# Fitting a nanobody to a strand surface of leucine–tRNA ligase

How can a binder cover exposed hydrocarbon while also accommodating the charged groups beside it? That is the problem at this site on leucine–tRNA ligase from an Oscillospiraceae bacterium, where β-strands present isoleucines and leucines among lysines and arginines.

The target, possibly a single domain of the enzyme: MTGKMACQNDWPSFDETKTAAATVEMAVQVGGKLKGTVILPADCDEETVKSAALKVEKVQKAAEGMQIVKTIYIKNRLINLIVKPQ

The starting binder, a 118-residue nanobody: QVQLVESGGGLVQPGGSLRLSCAASGFTFSGYLMNWYRQVPGQGLEWVTSILDPENKFYADSVKGRFTVSRDNPKSTVSLQMNSLKPEDTGVYYCMANAIFLEDDGHWGQGTQVTVSS

Predicted structure:
Amino acid sequence: MTGKMACQNDWPSFDETKTAAATVEMAVQVGGKLKGTVILPADCDEETVKSAALKVEKVQKAAEGMQIVKTIYIKNRLINLIVKPQ
Amino acid sequence: QVQLVESGGGLVQPGGSLRLSCAASGFTFSGYLMNWYRQVPGQGLEWVTSILDPENKFYADSVKGRFTVSRDNPKSTVSLQMNSLKPEDTGVYYCMANAIFLEDDGHWGQGTQVTVSS
């Protein structure tokens, strides 16, 4: 039985059941243009990754005056926020 | 040198179908997110669909259920099957490729005109 959460929320640096590969670096894009990266535990759900992406300064600047019409999430690789003017 | 060349646009009646194709060269095709955008008359550029692989396809709500994106990595092509076309689908359709981890503006084709009119 798995009690697994959407991803691990604990800092993974000293969970002895994990390797250094238990975190991943994911690209964060707005409209297909790279705005930064986030380093998070592997296998996070979309909402966790989106929350982290929205804290990236270049993402916040790119999203000013915009509404997000779609979130493209590819697990462990990419979150891309598709935007249009409000 | 990177090239994206769209084809398959044309004039079609409402309810009709078209299949767009985009031939790519000059980059490692399989590593790129492939996208279709359209420029609708009197409006800005609109995202239509994206594909990384068969398990990762994404559509704008306005086209979901009517449009199907696919890619053929050995042939370096991406295709857009457009069914049940409406006048509001009229526009110039652009193929666009972006790398996941490169900070660039992406690579754009020249576009192909789709006109849906009686």

Numbering runs sequentially along each chain, with no antibody numbering scheme. All structures and binding outcomes here are computed, not measured. Each mutant makes one swap in the best design so far and is compared with it.

## 1. L52R

The binder's L52, in CDR2, rests against target I74. With arginine there, computed binding goes down sharply. R52 still touches I74 but lies near target R77, so repulsion between positive charges is the likely cause.

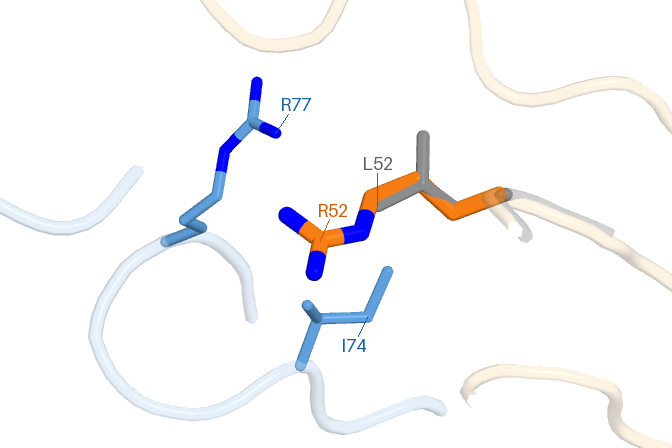
L52R beside target I74 and R77, with the old side chain gray, the new one orange and target residues blue. Only one of the repeated predictions is pictured each time, with dashes for its possible hydrogen bonds; the description keeps to bonds found in a majority of the models.

## 2. L52Y

The same leucine on target I74 now becomes tyrosine. This swap is predicted to improve binding and is carried forward. Y52 keeps I74, lies against target R77 and hydrogen-bonds to it. Binder I100 also reaches R77, while binder E103 loses its salt bridge to target K58. A neutral ring with a hydroxyl probably suits this boundary between hydrocarbon and charge.

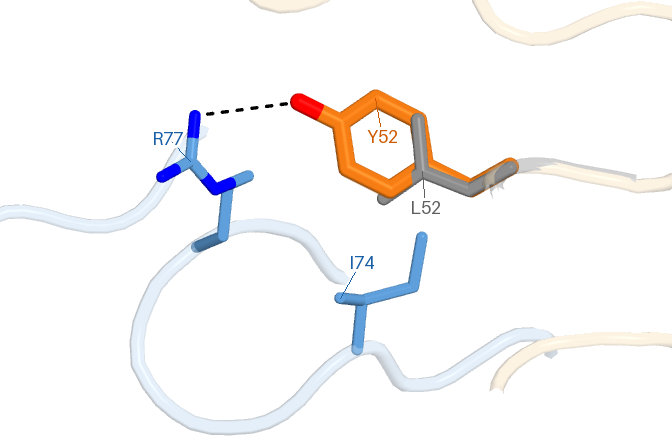
L52Y with target I74 and R77.

## 3. F58I

Binder F58, also in CDR2, covers target I72 and I74. Its isoleucine mutant comes out far behind in the prediction. I58 touches K70 and I72 but misses I74, and a new salt bridge from binder D61 to target K70 does not compensate. The branched chain seems unable to span both isoleucines.

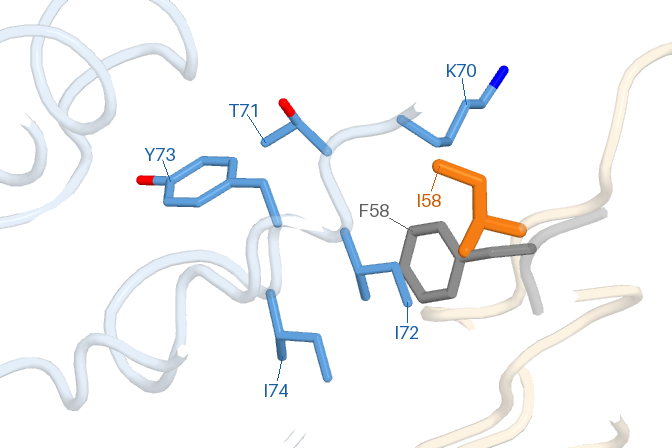
F58I along the target stretch from K70 to I74.

## 4. L102D

In CDR3, binder L102 only grazes target L34. Aspartate leaves computed binding about the same and is not kept. D102 has no persistent contact, and binder Y52 no longer lies against target R77. Position 102 appears to contribute little.

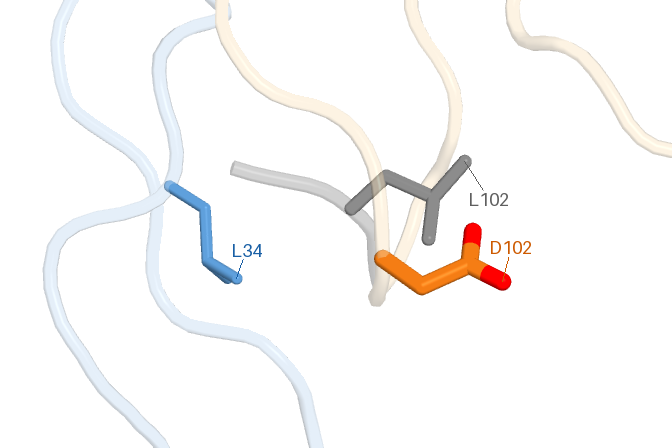
L102D near target L34.

## 5. N98A

Binder N98, in CDR3, hydrogen-bonds to target Q29 and to the backbone of G32, which it also rests on. The alanine mutant comes out level in the prediction, so N98 stays. Both hydrogen bonds disappear, but A98 still touches G32, as binder M96 now does too. The bonds may be worth little more than those the same groups could make with water.

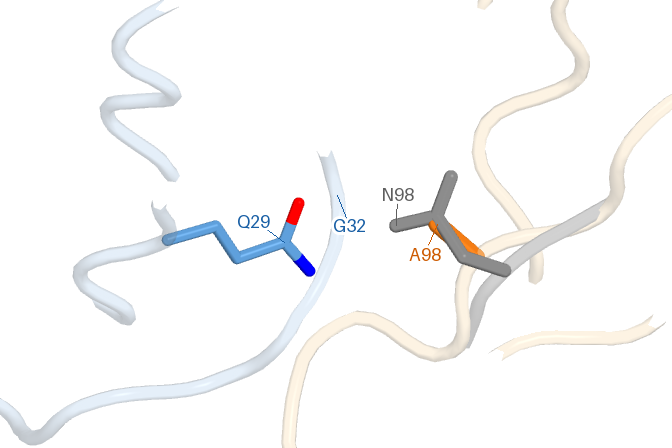
N98A with target Q29 and G32.

## 6. I100V

The binder's I100, in CDR3, sits against target R77 and L78, and its backbone hydrogen-bonds to Q29. Computed binding goes up with valine, and this mutant becomes the best design so far. V100 keeps all those contacts, and the salt bridge from binder E103 to target K58 returns. One less carbon may let the loop settle more comfortably.

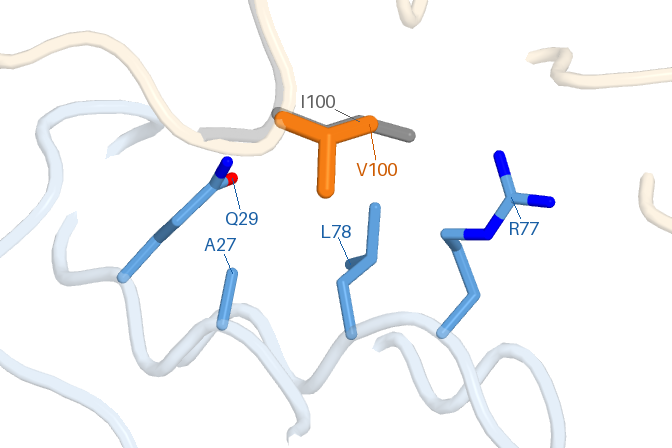
I100V among target A27, Q29, R77 and L78.

## 7. F58L

Leucine replaces the binder's F58 ring over target I72 and I74. The swap is expected to hurt binding badly. L58 reaches only I72. As with isoleucine, hydrophobicity alone seems insufficient without the breadth of a ring.

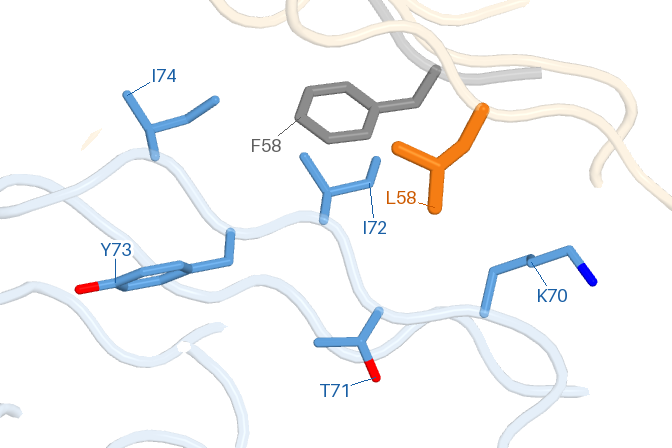
F58L beside target K70 through I74.

## 8. A99N

Binder A99, in CDR3, meets target Q29 through a backbone hydrogen bond. Asparagine is predicted to impair binding severely. That bond survives, but over in CDR2, F58 loses target I74. The larger side chain may shift how the nanobody sits, though the local contacts offer no explanation.

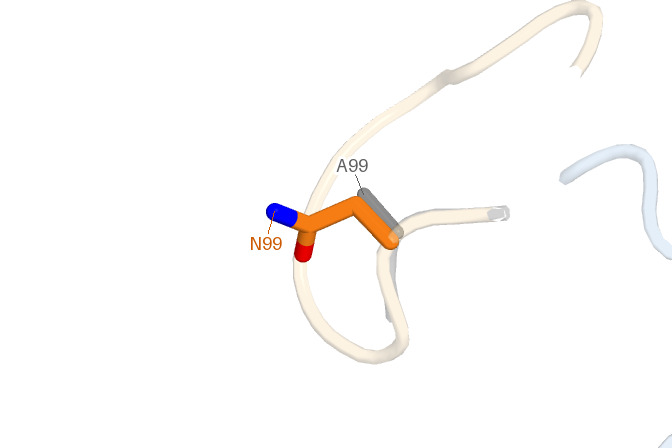
A99N, with no target residue close enough to be drawn.

## 9. F58Y

This swap adds a hydroxyl to binder F58, the ring on target I72 and I74. The mutant comes out behind in the prediction. Yet Y58 keeps both isoleucines, adds K70 and hydrogen-bonds to the backbone of target Y73. The contacts do not account for the loss, although stripping water from the hydroxyl could cost more than the bond repays.

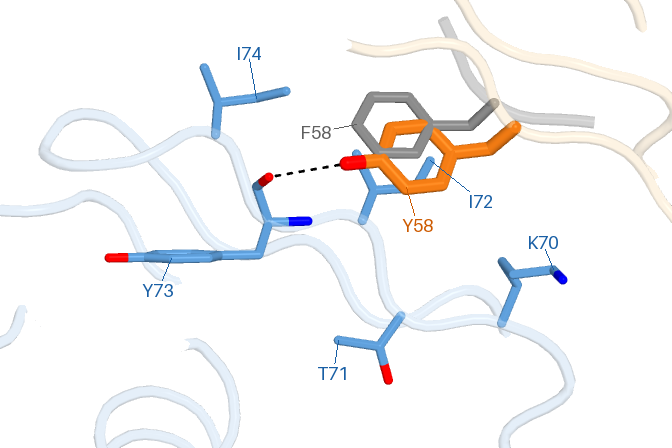
F58Y against target K70 to I74, including Y73.

## 10. F58E

Glutamate takes the place of binder F58 on target I72 and I74. Computed binding goes down steeply. E58 touches only I72 and forms no salt bridge with nearby target K70. It probably pays both for lost coverage and for placing a charge against hydrocarbon.

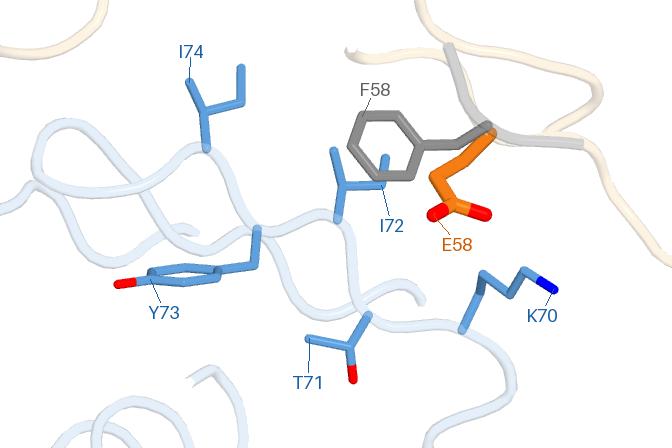
F58E with the target segment K70 to I74.

## 11. F101R

Binder F101, in CDR3, spreads across target E25, M26, A27 and T37. A swap to arginine is expected to hurt binding. R101 gives up that patch and merely brushes target R77, while binder E103 loses its bridge to target K58. A flexible, charged chain appears to be a poor substitute for the flat nonpolar ring.

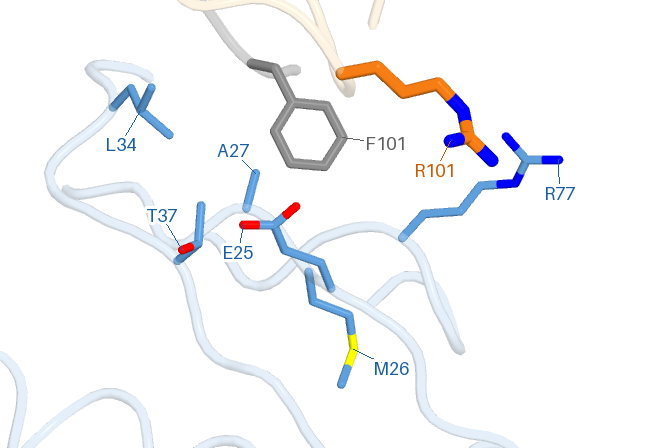
R101 and the ring it replaces in F101R, with target E25, M26, A27, T37 and R77.

## 12. N56L

The binder's N56, in CDR2, lies against target I74. Leucine is predicted to impair binding greatly. Although more hydrophobic, L56 hardly reaches I74. Binder F58 loses I74 too, N98 loses its hydrogen bond to target G32, and E103 loses contact with target L34. Asparagine may support a loop shape on which the wider fit depends.

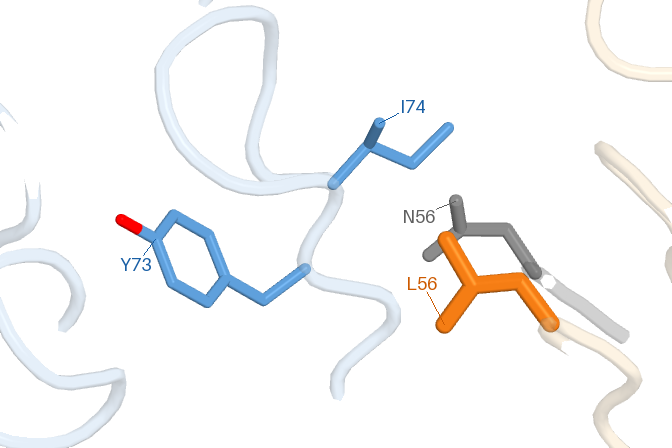
N56L next to target Y73 and I74.

## 13. N98S

Serine replaces binder N98, which hydrogen-bonds to target Q29 and the G32 backbone. Computed binding is essentially unchanged, and the swap is not adopted. S98 keeps its contact and hydrogen bond with G32 but drops Q29. Like alanine, it suggests that this side chain's bond to Q29 is dispensable.

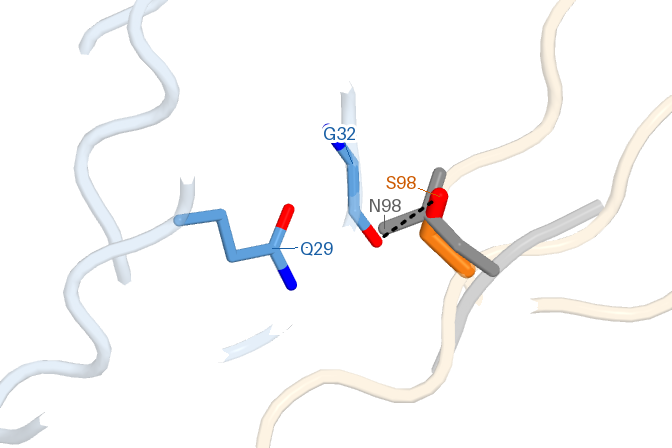
N98S beside target Q29 and G32.

## 14. G106Y

Binder G106, in CDR3, has no lasting contact with the target. The tyrosine mutant comes out ahead in the prediction and is now the best design so far. Y106 lies against target K33, which loses its salt bridge to binder D105. Covering the lysine's hydrocarbon stem with a ring may be worth more than that ion pair.

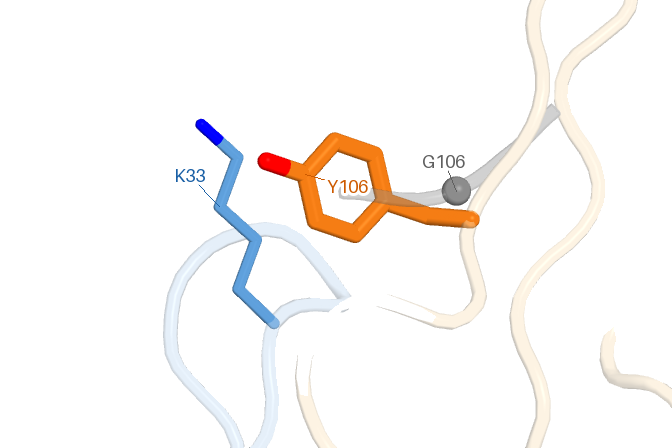
G106Y with target K33.

## 15. F101Y

The binder's F101, on target E25, M26, A27 and T37, gains a hydroxyl. Computed binding goes down. Y101 hydrogen-bonds to the backbones of target E25 and R77, but of the original packing only A27 remains. Satisfying the hydroxyl may pull the ring off its patch.

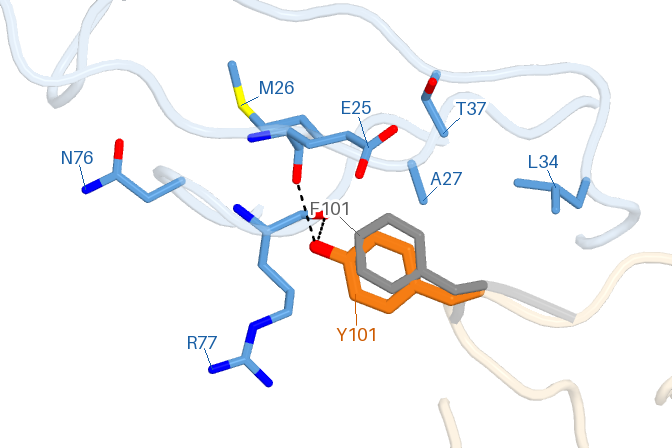
F101Y among target E25, M26, A27, T37 and R77.

## 16. Y52H

Binder Y52 rests on target I74 and hydrogen-bonds to R77. Histidine here is expected to hurt binding, so tyrosine stays. H52 touches both residues and keeps a hydrogen bond to R77, leaving no missing contact to blame. Its smaller, more polar ring may cover I74 less well.

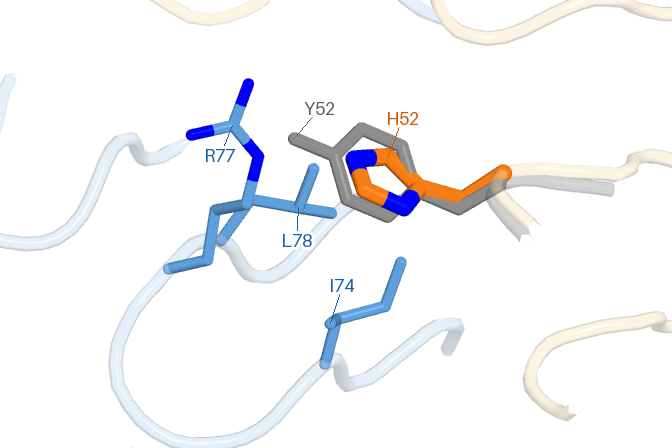
Y52H with target I74, R77 and L78.

## What this target wants from a binder

The best design overall carries L52Y, I100V and G106Y. It comes out far ahead of the start in predicted binding, and its interface is modelled with confidence.

Its sequence: QVQLVESGGGLVQPGGSLRLSCAASGFTFSGYLMNWYRQVPGQGLEWVTSIYDPENKFYADSVKGRFTVSRDNPKSTVSLQMNSLKPEDTGVYYCMANAVFLEDDYHWGQGTQVTVSS

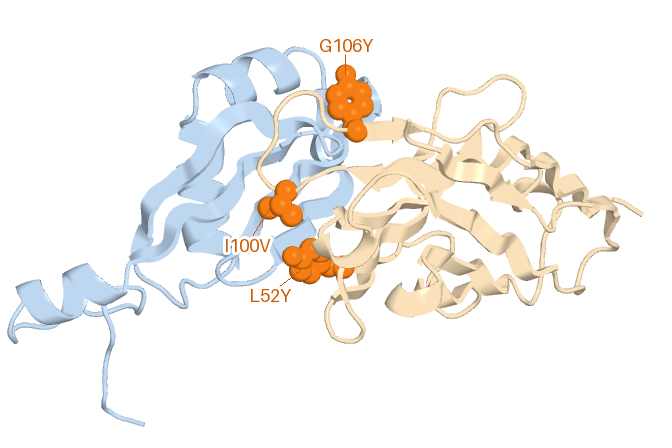
The final complex, with the target pale blue, the binder pale orange and the side chains that differ from the start as orange spheres.

The predictions favor broad coverage of the target's I72 and I74. The binder does best with phenylalanine at 58 spanning both, asparagine at 56 beside I74, and tyrosine at 52 linking I74 to R77. Framework W47, never varied, also covers target K70, I72 and I82.

In CDR3, they favor a small alanine at 99 and a compact valine at 100, both holding target Q29 through their backbones. Phenylalanine at 101 covers target E25 to A27 and T37, tyrosine at 106 lies on K33, and the untested E103 pairs with K58. Binder positions 98 and 102 tolerate the swaps tried.

The predictions argue against positive charge near target R77, leucine at binder position 56, asparagine at 99, and aliphatic or charged replacements for F58. Even adding a hydroxyl to F58 or F101 lowers computed binding despite new hydrogen bonds. At this site, well-seated rings appear to matter more than extra polar contacts.